The target is bacterial glutaredoxin 1.

Target sequence: MKFIRMILGRLILAMDFLTGPKPVVREKREQDAIDALTANMALYQFKACPFCVKVRRQLRKHALNIELRDAQNNATFKAELTREGGRHKVPCLRIEKGPNDVKWLYESDDIISFLKTELKLS

Starting nanobody, numbered sequentially along the chain: EVQLVESGGGVVQPGGSLRLSCAASGFTISGARLYWYRQAAGIERELIAAILSFDRLGYVDSVKGRFTISRDNSENTMYLQMNSLRAEDTGLYYCARAIDDYGSFLSDEGNIWGQGTLVTVSS

Predicted starting complex, target first:
């Protein structure tokens, strides 16, 4: 099982690399607005996780410059996701709403839907 | 009729402060996505601050730390507190409300707009 999952992970990353969507191109003002509205977000993710790839492809497609945090290999991000997010599960979008006010949004489809509504993405 | 009316603009010296108000009628601002834009002479309108889902606040870098957007649901009014004002902050300031899932942030069709209030920062 471990060997098969490693091969499937590499296939997923290869397909993602070969078929990656071309990012939308926006006017500078519109891109600056998008960047301002996503500046307090971070995606906790594993590189080869299919649901994380699904979210990252949407980030690329819509030119969303959201910080990616490696919750698999970075001990700090792994601990943050588990303790503060409450679940050891990826993908998870960390949304900082203000001082000491953080929302942790799980499930790839919920993350994608939230971003599309929040940022008026087609 | 849905309407947004800005007020509080005026002339202020560099380093000064102003508080803009955006009074809403015809809808409740609670839960709405709300924005402040500004337009300097000869420049297209730009987003500067937003109240988004879950009352999340967003600011462009040029105003971050100086401007504070807020909402008073009991008065159905949004505010923009502007501190440490600079000459480059001079312009028309508009409030806007998002029409859900429609248009871009810069599209007139994607928002309901106020008429604007003028802020002039000069000695």
């Amino acid at each position: 099982m471990k060997f098969i999952r490693m091969i499937l992970g590499r296939l997923i990353l290869a397909m993602d690399f070969l078929t990656g969507p071309k990012p939308v191109v926006r006017e500078k003002r519109e891109q600056d607005a998008i960047d301002a509205l996503t500046a307090n977000m971070a995606l906790y993710q594993f590189k080869a996780c299919p649901f994380c790839v699904k979210v990252r492809r949407q980030l690329r497609k819509h030119a969303l410059n959201i910080e990616l945090r490696d919750a698999q290999n970075n001990a700090t991000f792994k601990a943050e996701l588990t303790r503060e997010g409450g679940r050891h599960k990826v993908p998870c979008l960390r949304i900082e709403k203000g001082p000491n006010d953080v929302k942790w949004l799980y499930e790839s489809d919920d993350i994608i839907s939230f971003l599309k509504t929040e940022l008026k993405l087609s | 009729e849905v309407q947004l009316v800005e007020s509080g603009g005026g002339v202020v010296q560099p380093g000064g402060s102003l508080r803009l108000s955006c009074a809403a009628s015809g809808f409740t601002i609670s839960g709405a996505r709300l924005y402040w834009y500004r337009q300097a002479a000869g420049i297209e309108r730009e987003l500067i601050a937003a109240i988004l889902s879950f009352d999340r606040l967003g600011y462009v870098d040029s105003v971050k730390g100086r401007f504070t957007i807020s909402r008073d649901n009991s008065e159905n009014t949004m505010y923009l507190q502007m501190n440490s004002l600079r000459a480059e902050d001079t312009g028309l300031y508009y409030c806007a409300r998002a029409i859900d899932d429609y248009g871009s942030f810069l599209s007139d069709e994607g928002n309901i707009w106020g008429q604007g209030t003028l802020v002039t920062v000069s000695s």

All structures and effects on binding described here are computed predictions, and none has been measured in an experiment.

## Step 1: D101H

Q: What does D101H, in the binder's CDR3, do to the starting design?

A: Predicted affinity is essentially unchanged. The aspartate only grazes target T117, whereas the histidine ring rests against it. That closer contact brings no clear advantage, so the starting design remains the template, the best design so far on which the next mutation is made.

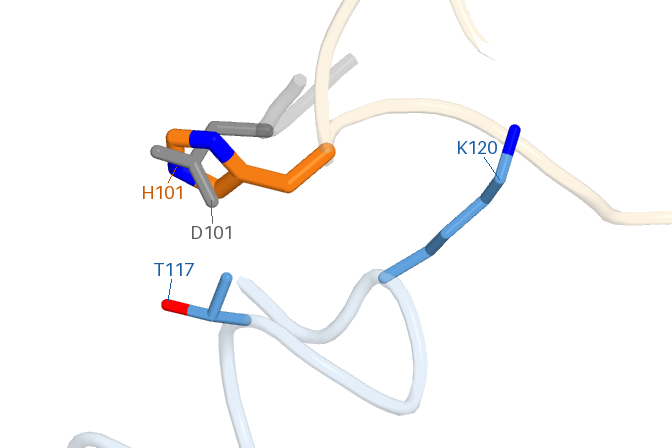
D101H beside target T117 and K120, with the old side chain in gray, the new one in orange and target residues in blue. Throughout, dashed lines are the polar contacts of just the one model drawn; the text follows the consensus of the predictions, so the two can differ.

## Step 2: F105Y

Q: How does the template respond when F105Y adds a hydroxyl to a CDR3 ring?

A: The mutation is predicted to diminish binding. Phenylalanine lies against a nonpolar cluster of target I34, L37 and L119. Tyrosine keeps I34 but trades the leucines for target A33 and K120, which suggests that a polar tip suits this site less well. Binder S104 gains a hydrogen bond to target E30 without making up the difference, and F105 stays.

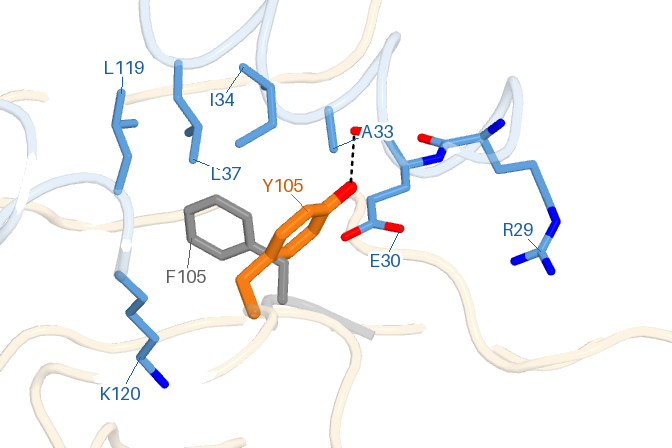
F105Y with target R29, E30, A33, I34, L37, L119 and K120.

## Step 3: S53N

Q: S53N exchanges a hydroxyl for an amide in CDR2. What follows?

A: Predicted affinity decreases, and serine is retained. Both residues hydrogen-bond to target E118 through backbone and side chain. Asparagine also leans against E118, and the backbone of binder F54 gains a hydrogen bond to target K97, so the contacts do not explain the decline.

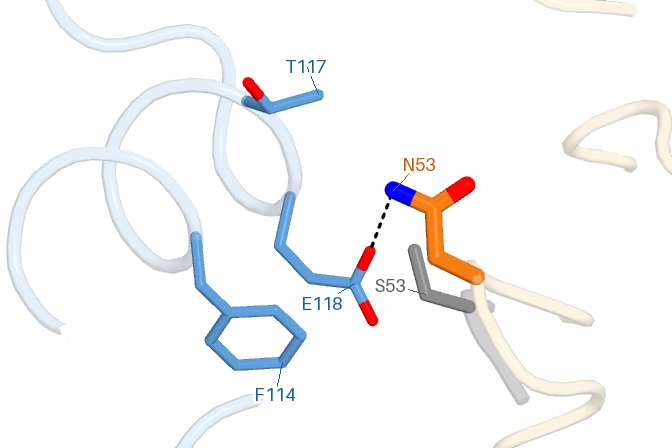
S53N near target F114, T117 and E118.

## Step 4: F54G

Q: What happens when F54G removes a side chain from CDR2?

A: It is predicted to destabilize the complex severely, and the template stands. The phenyl ring contacts target K97, K103 and F114, while the glycine variant cannot be placed reliably on the target. Losing the ring probably removes an important anchor, and glycine may also loosen the loop.

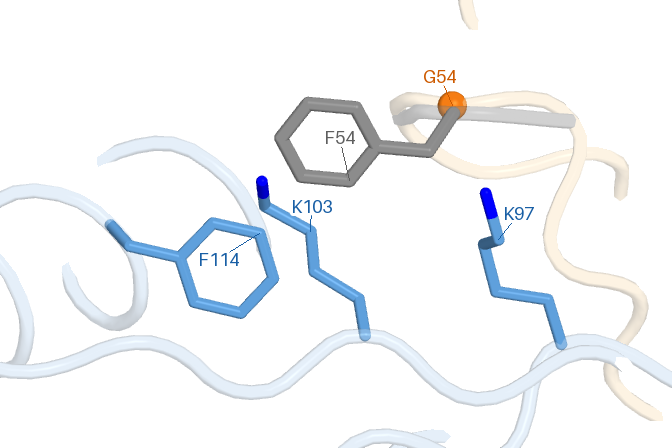
F54G superimposed on the template's pose, with target K97, K103 and F114.

## Step 5: F54W

Q: How does F54W fare at the same CDR2 position?

A: The calculation favors it. Tryptophan preserves the contacts with target K97, K103 and F114 and also reaches I95. Its broader ring plausibly covers more of this patch, where the hydrocarbon stems of the lysines extend the nonpolar surface. In the binder's framework, E46 replaces E44 in resting against target R29, and R45 loses its backbone hydrogen bond to that residue. F54W enters the template.

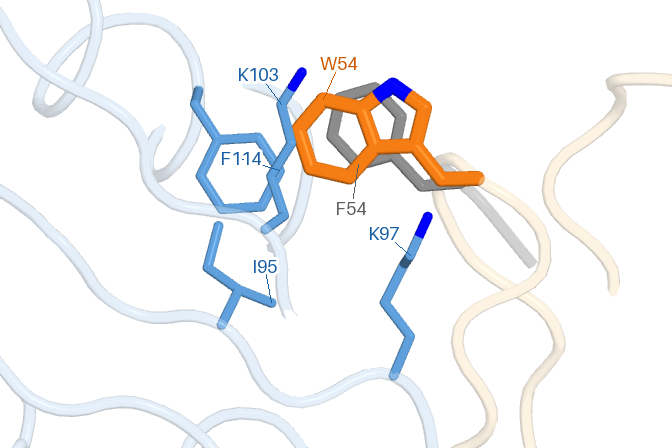
F54W among target I95, K97, K103 and F114.

## Step 6: L52R

Q: With W54 in place, what is the effect of L52R in CDR2?

A: Predicted affinity decreases sharply. Leucine sits against target L37 and E118, and no dependable binding arrangement emerges for the arginine variant. Although arginine could in principle pair with the glutamate, its length and charge seem ill suited to the space beside target L37. The mutation is dropped.

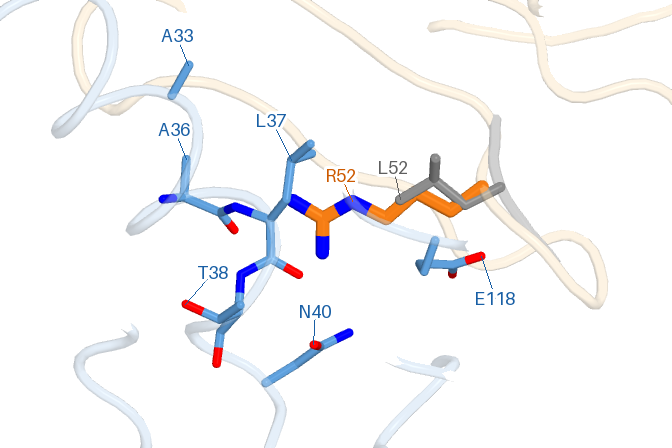
L52R superimposed on the template's pose, with target A33, A36, L37, T38, N40 and E118.

## Step 7: L52E

Q: What if that position takes a negative charge, through L52E?

A: This is strongly disfavored by the calculation. The variant's position on the target is uncertain, so nothing can be said to replace leucine's contacts with target L37 and E118. Repulsion from E118 may contribute, but since both charges fare badly, the simpler inference is that the site prefers a nonpolar side chain. L52 stays.

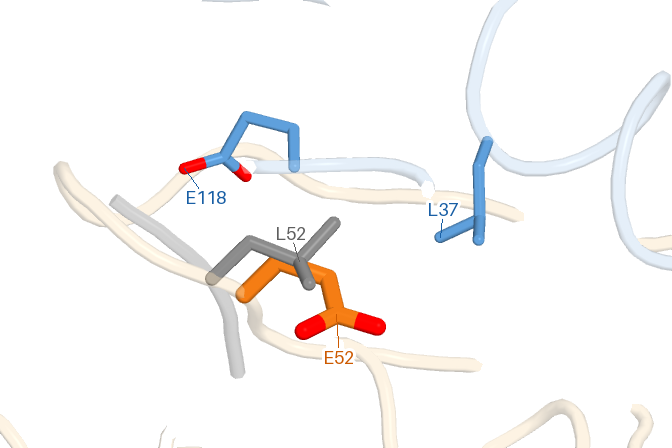
L52E with target L37 and E118.

## Step 8: S53K

Q: S53K puts a lysine into CDR2. How does it compare with the template?

A: It is predicted to diminish binding greatly and is set aside. Serine hydrogen-bonds to target E118, whereas the lysine variant yields no trustworthy model of the complex. Taken with S53N, this suggests that the position needs a small side chain, and that an opposite charge near E118 is no substitute for fit.

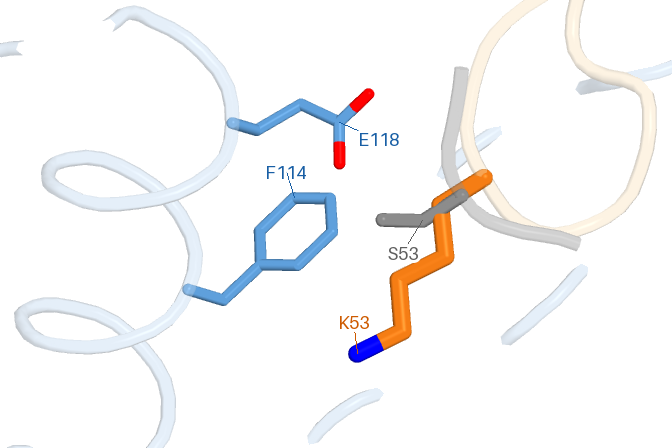
S53K with target F114 and E118.

## Step 9: G103D

Q: What comes of G103D, within CDR3?

A: A large decrease in affinity is predicted, so glycine remains. It only brushes target K120, and the aspartate finds no lasting partner. Elsewhere, binder F105 loses contact with target L119 and binder E46 with target R29, while the backbone of binder W54 gains a hydrogen bond to target K97. Glycine may permit a loop shape that seats F105, though the contacts alone hardly account for so large an effect.

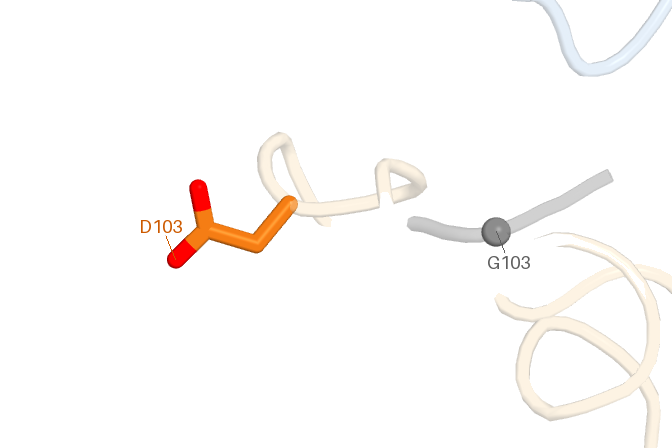
G103D with the old binder overlaid on the new pose and no target residue near enough to show.

## Step 10: R56T

Q: How does the design respond to R56T in CDR2?

A: The mutation is predicted to destabilize the complex and is not kept. On the target, arginine forms a salt bridge with E118, hydrogen-bonds to N40 and the L37 backbone, and lies along K97. Threonine touches only target I95. Among other shifts, binder L47 leaves target L37, and binder W54 exchanges its packing against target K97 for a backbone hydrogen bond. Threonine apparently offers too little in return for what is lost.

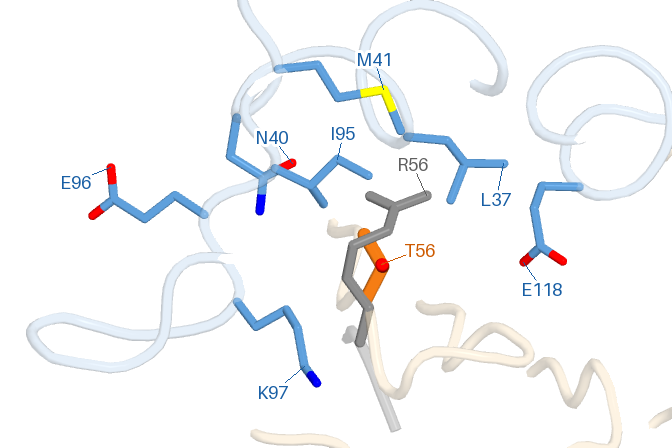
R56T with target L37, N40, M41, I95, E96, K97 and E118.

## Step 11: R56I

Q: What does R56I do at that same position?

A: It is predicted to boost binding and joins F54W in the template. Isoleucine gives up arginine's polar bonds but nestles against target I95, K97 and F114. Binder W54 gains contact with target L105 and a backbone hydrogen bond to K97. Binder R33 shifts its packing from target T117 to E118, while binder E46 and L47 lose touch with target R29 and L37, respectively.

Threonine and isoleucine both branch near the backbone, so their opposite outcomes point to isoleucine's larger, wholly nonpolar surface as the likely advantage.

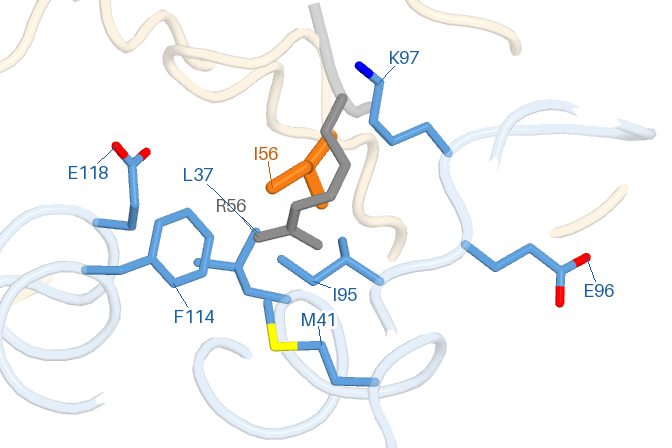
R56I with target L37, M41, I95, E96, K97, F114 and E118.

## Step 12: Y35F

Q: Y35F takes a hydroxyl out of CDR1. What is the result?

A: The calculation disfavors it, and Y35 stays. Tyrosine rests against target K120, but phenylalanine holds no consistent contact. Binder D101 loses its contact with target T117 and its backbone pairing with L121, and binder I56 parts from target K97. The backbones of binder D100 and Y102 gain hydrogen bonds to target K120, yet that lysine now lies near the like charge of binder R33. The hydroxyl may help organize this region.

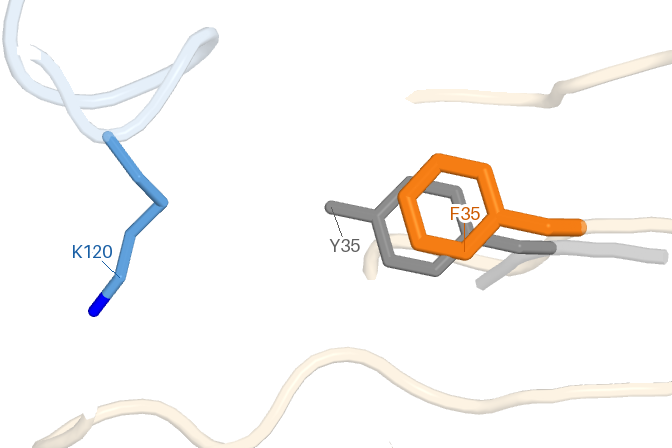
Y35F beside target K120.

## Step 13: Y59L

Q: What follows from Y59L, which makes an aromatic CDR2 residue aliphatic?

A: Binding is predicted to diminish, leaving the template as it is. Either side chain merely skims target A36, so the local contacts give no explanation. Farther away, binder R33 loses contact with target E118, and binder D101 loses its backbone hydrogen bonds with target L121 and S122. The effect may therefore be indirect.

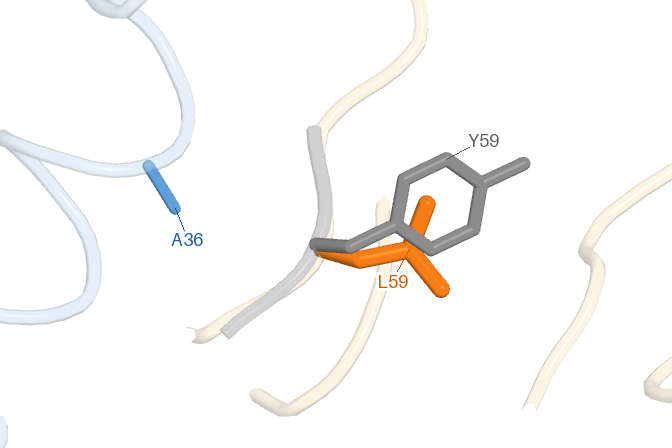
Y59L near target A36.

## Step 14: F105Y

Q: How does F105Y in CDR3 behave on the F54W+R56I template?

A: It is again predicted to destabilize the complex. This time tyrosine keeps phenylalanine's contacts with target A33, I34, L37, L119 and K120, and adds a hydrogen bond to the E118 backbone. However, the contact and backbone hydrogen bond with target E30 disappear, and binder D101 loses its contact with target T117 and its backbone pairing with S122. In both templates, accommodating the hydroxyl seems to cost more than it returns. F105 is retained.

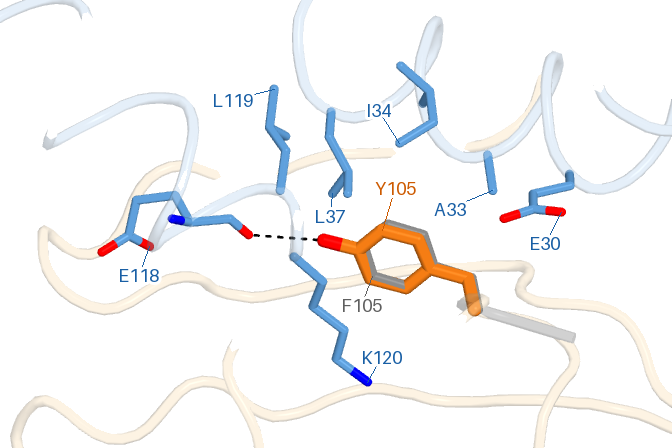
F105Y with target E30, A33, I34, L37, E118, L119 and K120.

## Step 15: L106F

Q: What happens when L106F places a ring at the neighboring CDR3 position?

A: Predicted affinity increases, and the mutation is carried forward. Leucine touches target E27, R29 and E30, with a backbone hydrogen bond to E30. Phenylalanine keeps only the packing against R29 and E30. Meanwhile, binder D100 gains a salt bridge with target K120, and binder D101 settles against target S122 with an added backbone hydrogen bond. The benefit may come from how the ring positions the rest of CDR3.

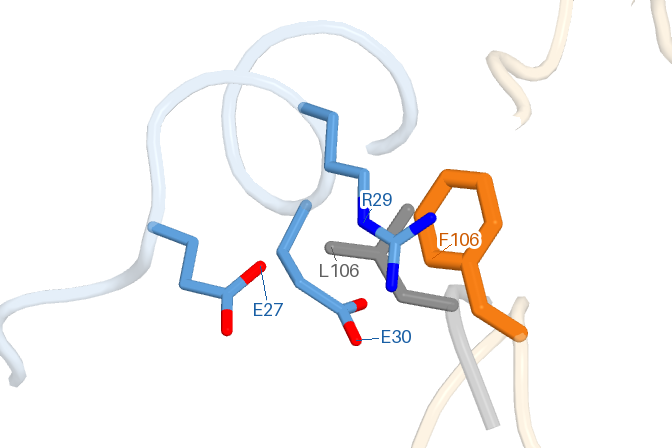
L106F with target E27, R29 and E30.

## What the target wants

The best design overall is F54W+R56I+L106F. The calculation strongly favors it over the start, and its interface is modelled with confidence.

Final sequence: EVQLVESGGGVVQPGGSLRLSCAASGFTISGARLYWYRQAAGIERELIAAILSWDILGYVDSVKGRFTISRDNSENTMYLQMNSLRAEDTGLYYCARAIDDYGSFFSDEGNIWGQGTLVTVSS

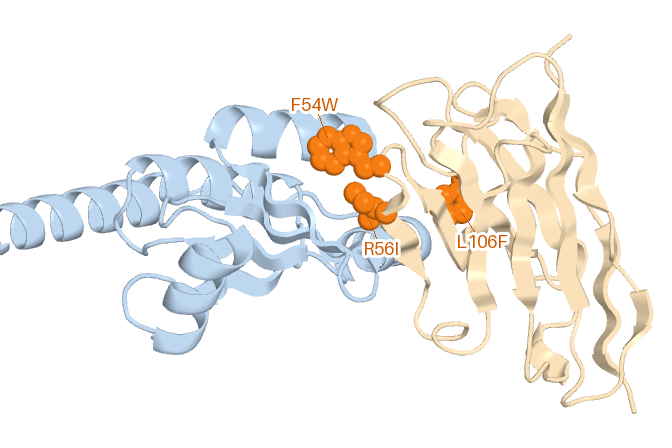
The final complex, with the target in pale blue, the binder in pale orange and the side chains of F54W+R56I+L106F as orange spheres.

The predictions favor a binder that covers two largely nonpolar patches. Around target I95 and F114, they prefer a broad aromatic at binder position 54 and a branched hydrocarbon at 56. Around target L37, they prefer leucine at binder position 52 and phenylalanine at 105, the latter also reaching target I34 and L119. A further phenylalanine at binder position 106 lies against target R29 and E30.

Polar contacts border these patches: the binder's small S53 hydrogen-bonds to target E118, and its D100 and D101 engage the target's tail from K120 to S122. The predictions also favor keeping binder G103, Y35 and Y59, despite their modest direct contact. In the binder, they argue against charge at 52, larger side chains at 53, loss of the ring at 54, threonine at 56 and a hydroxyl on the ring at 105.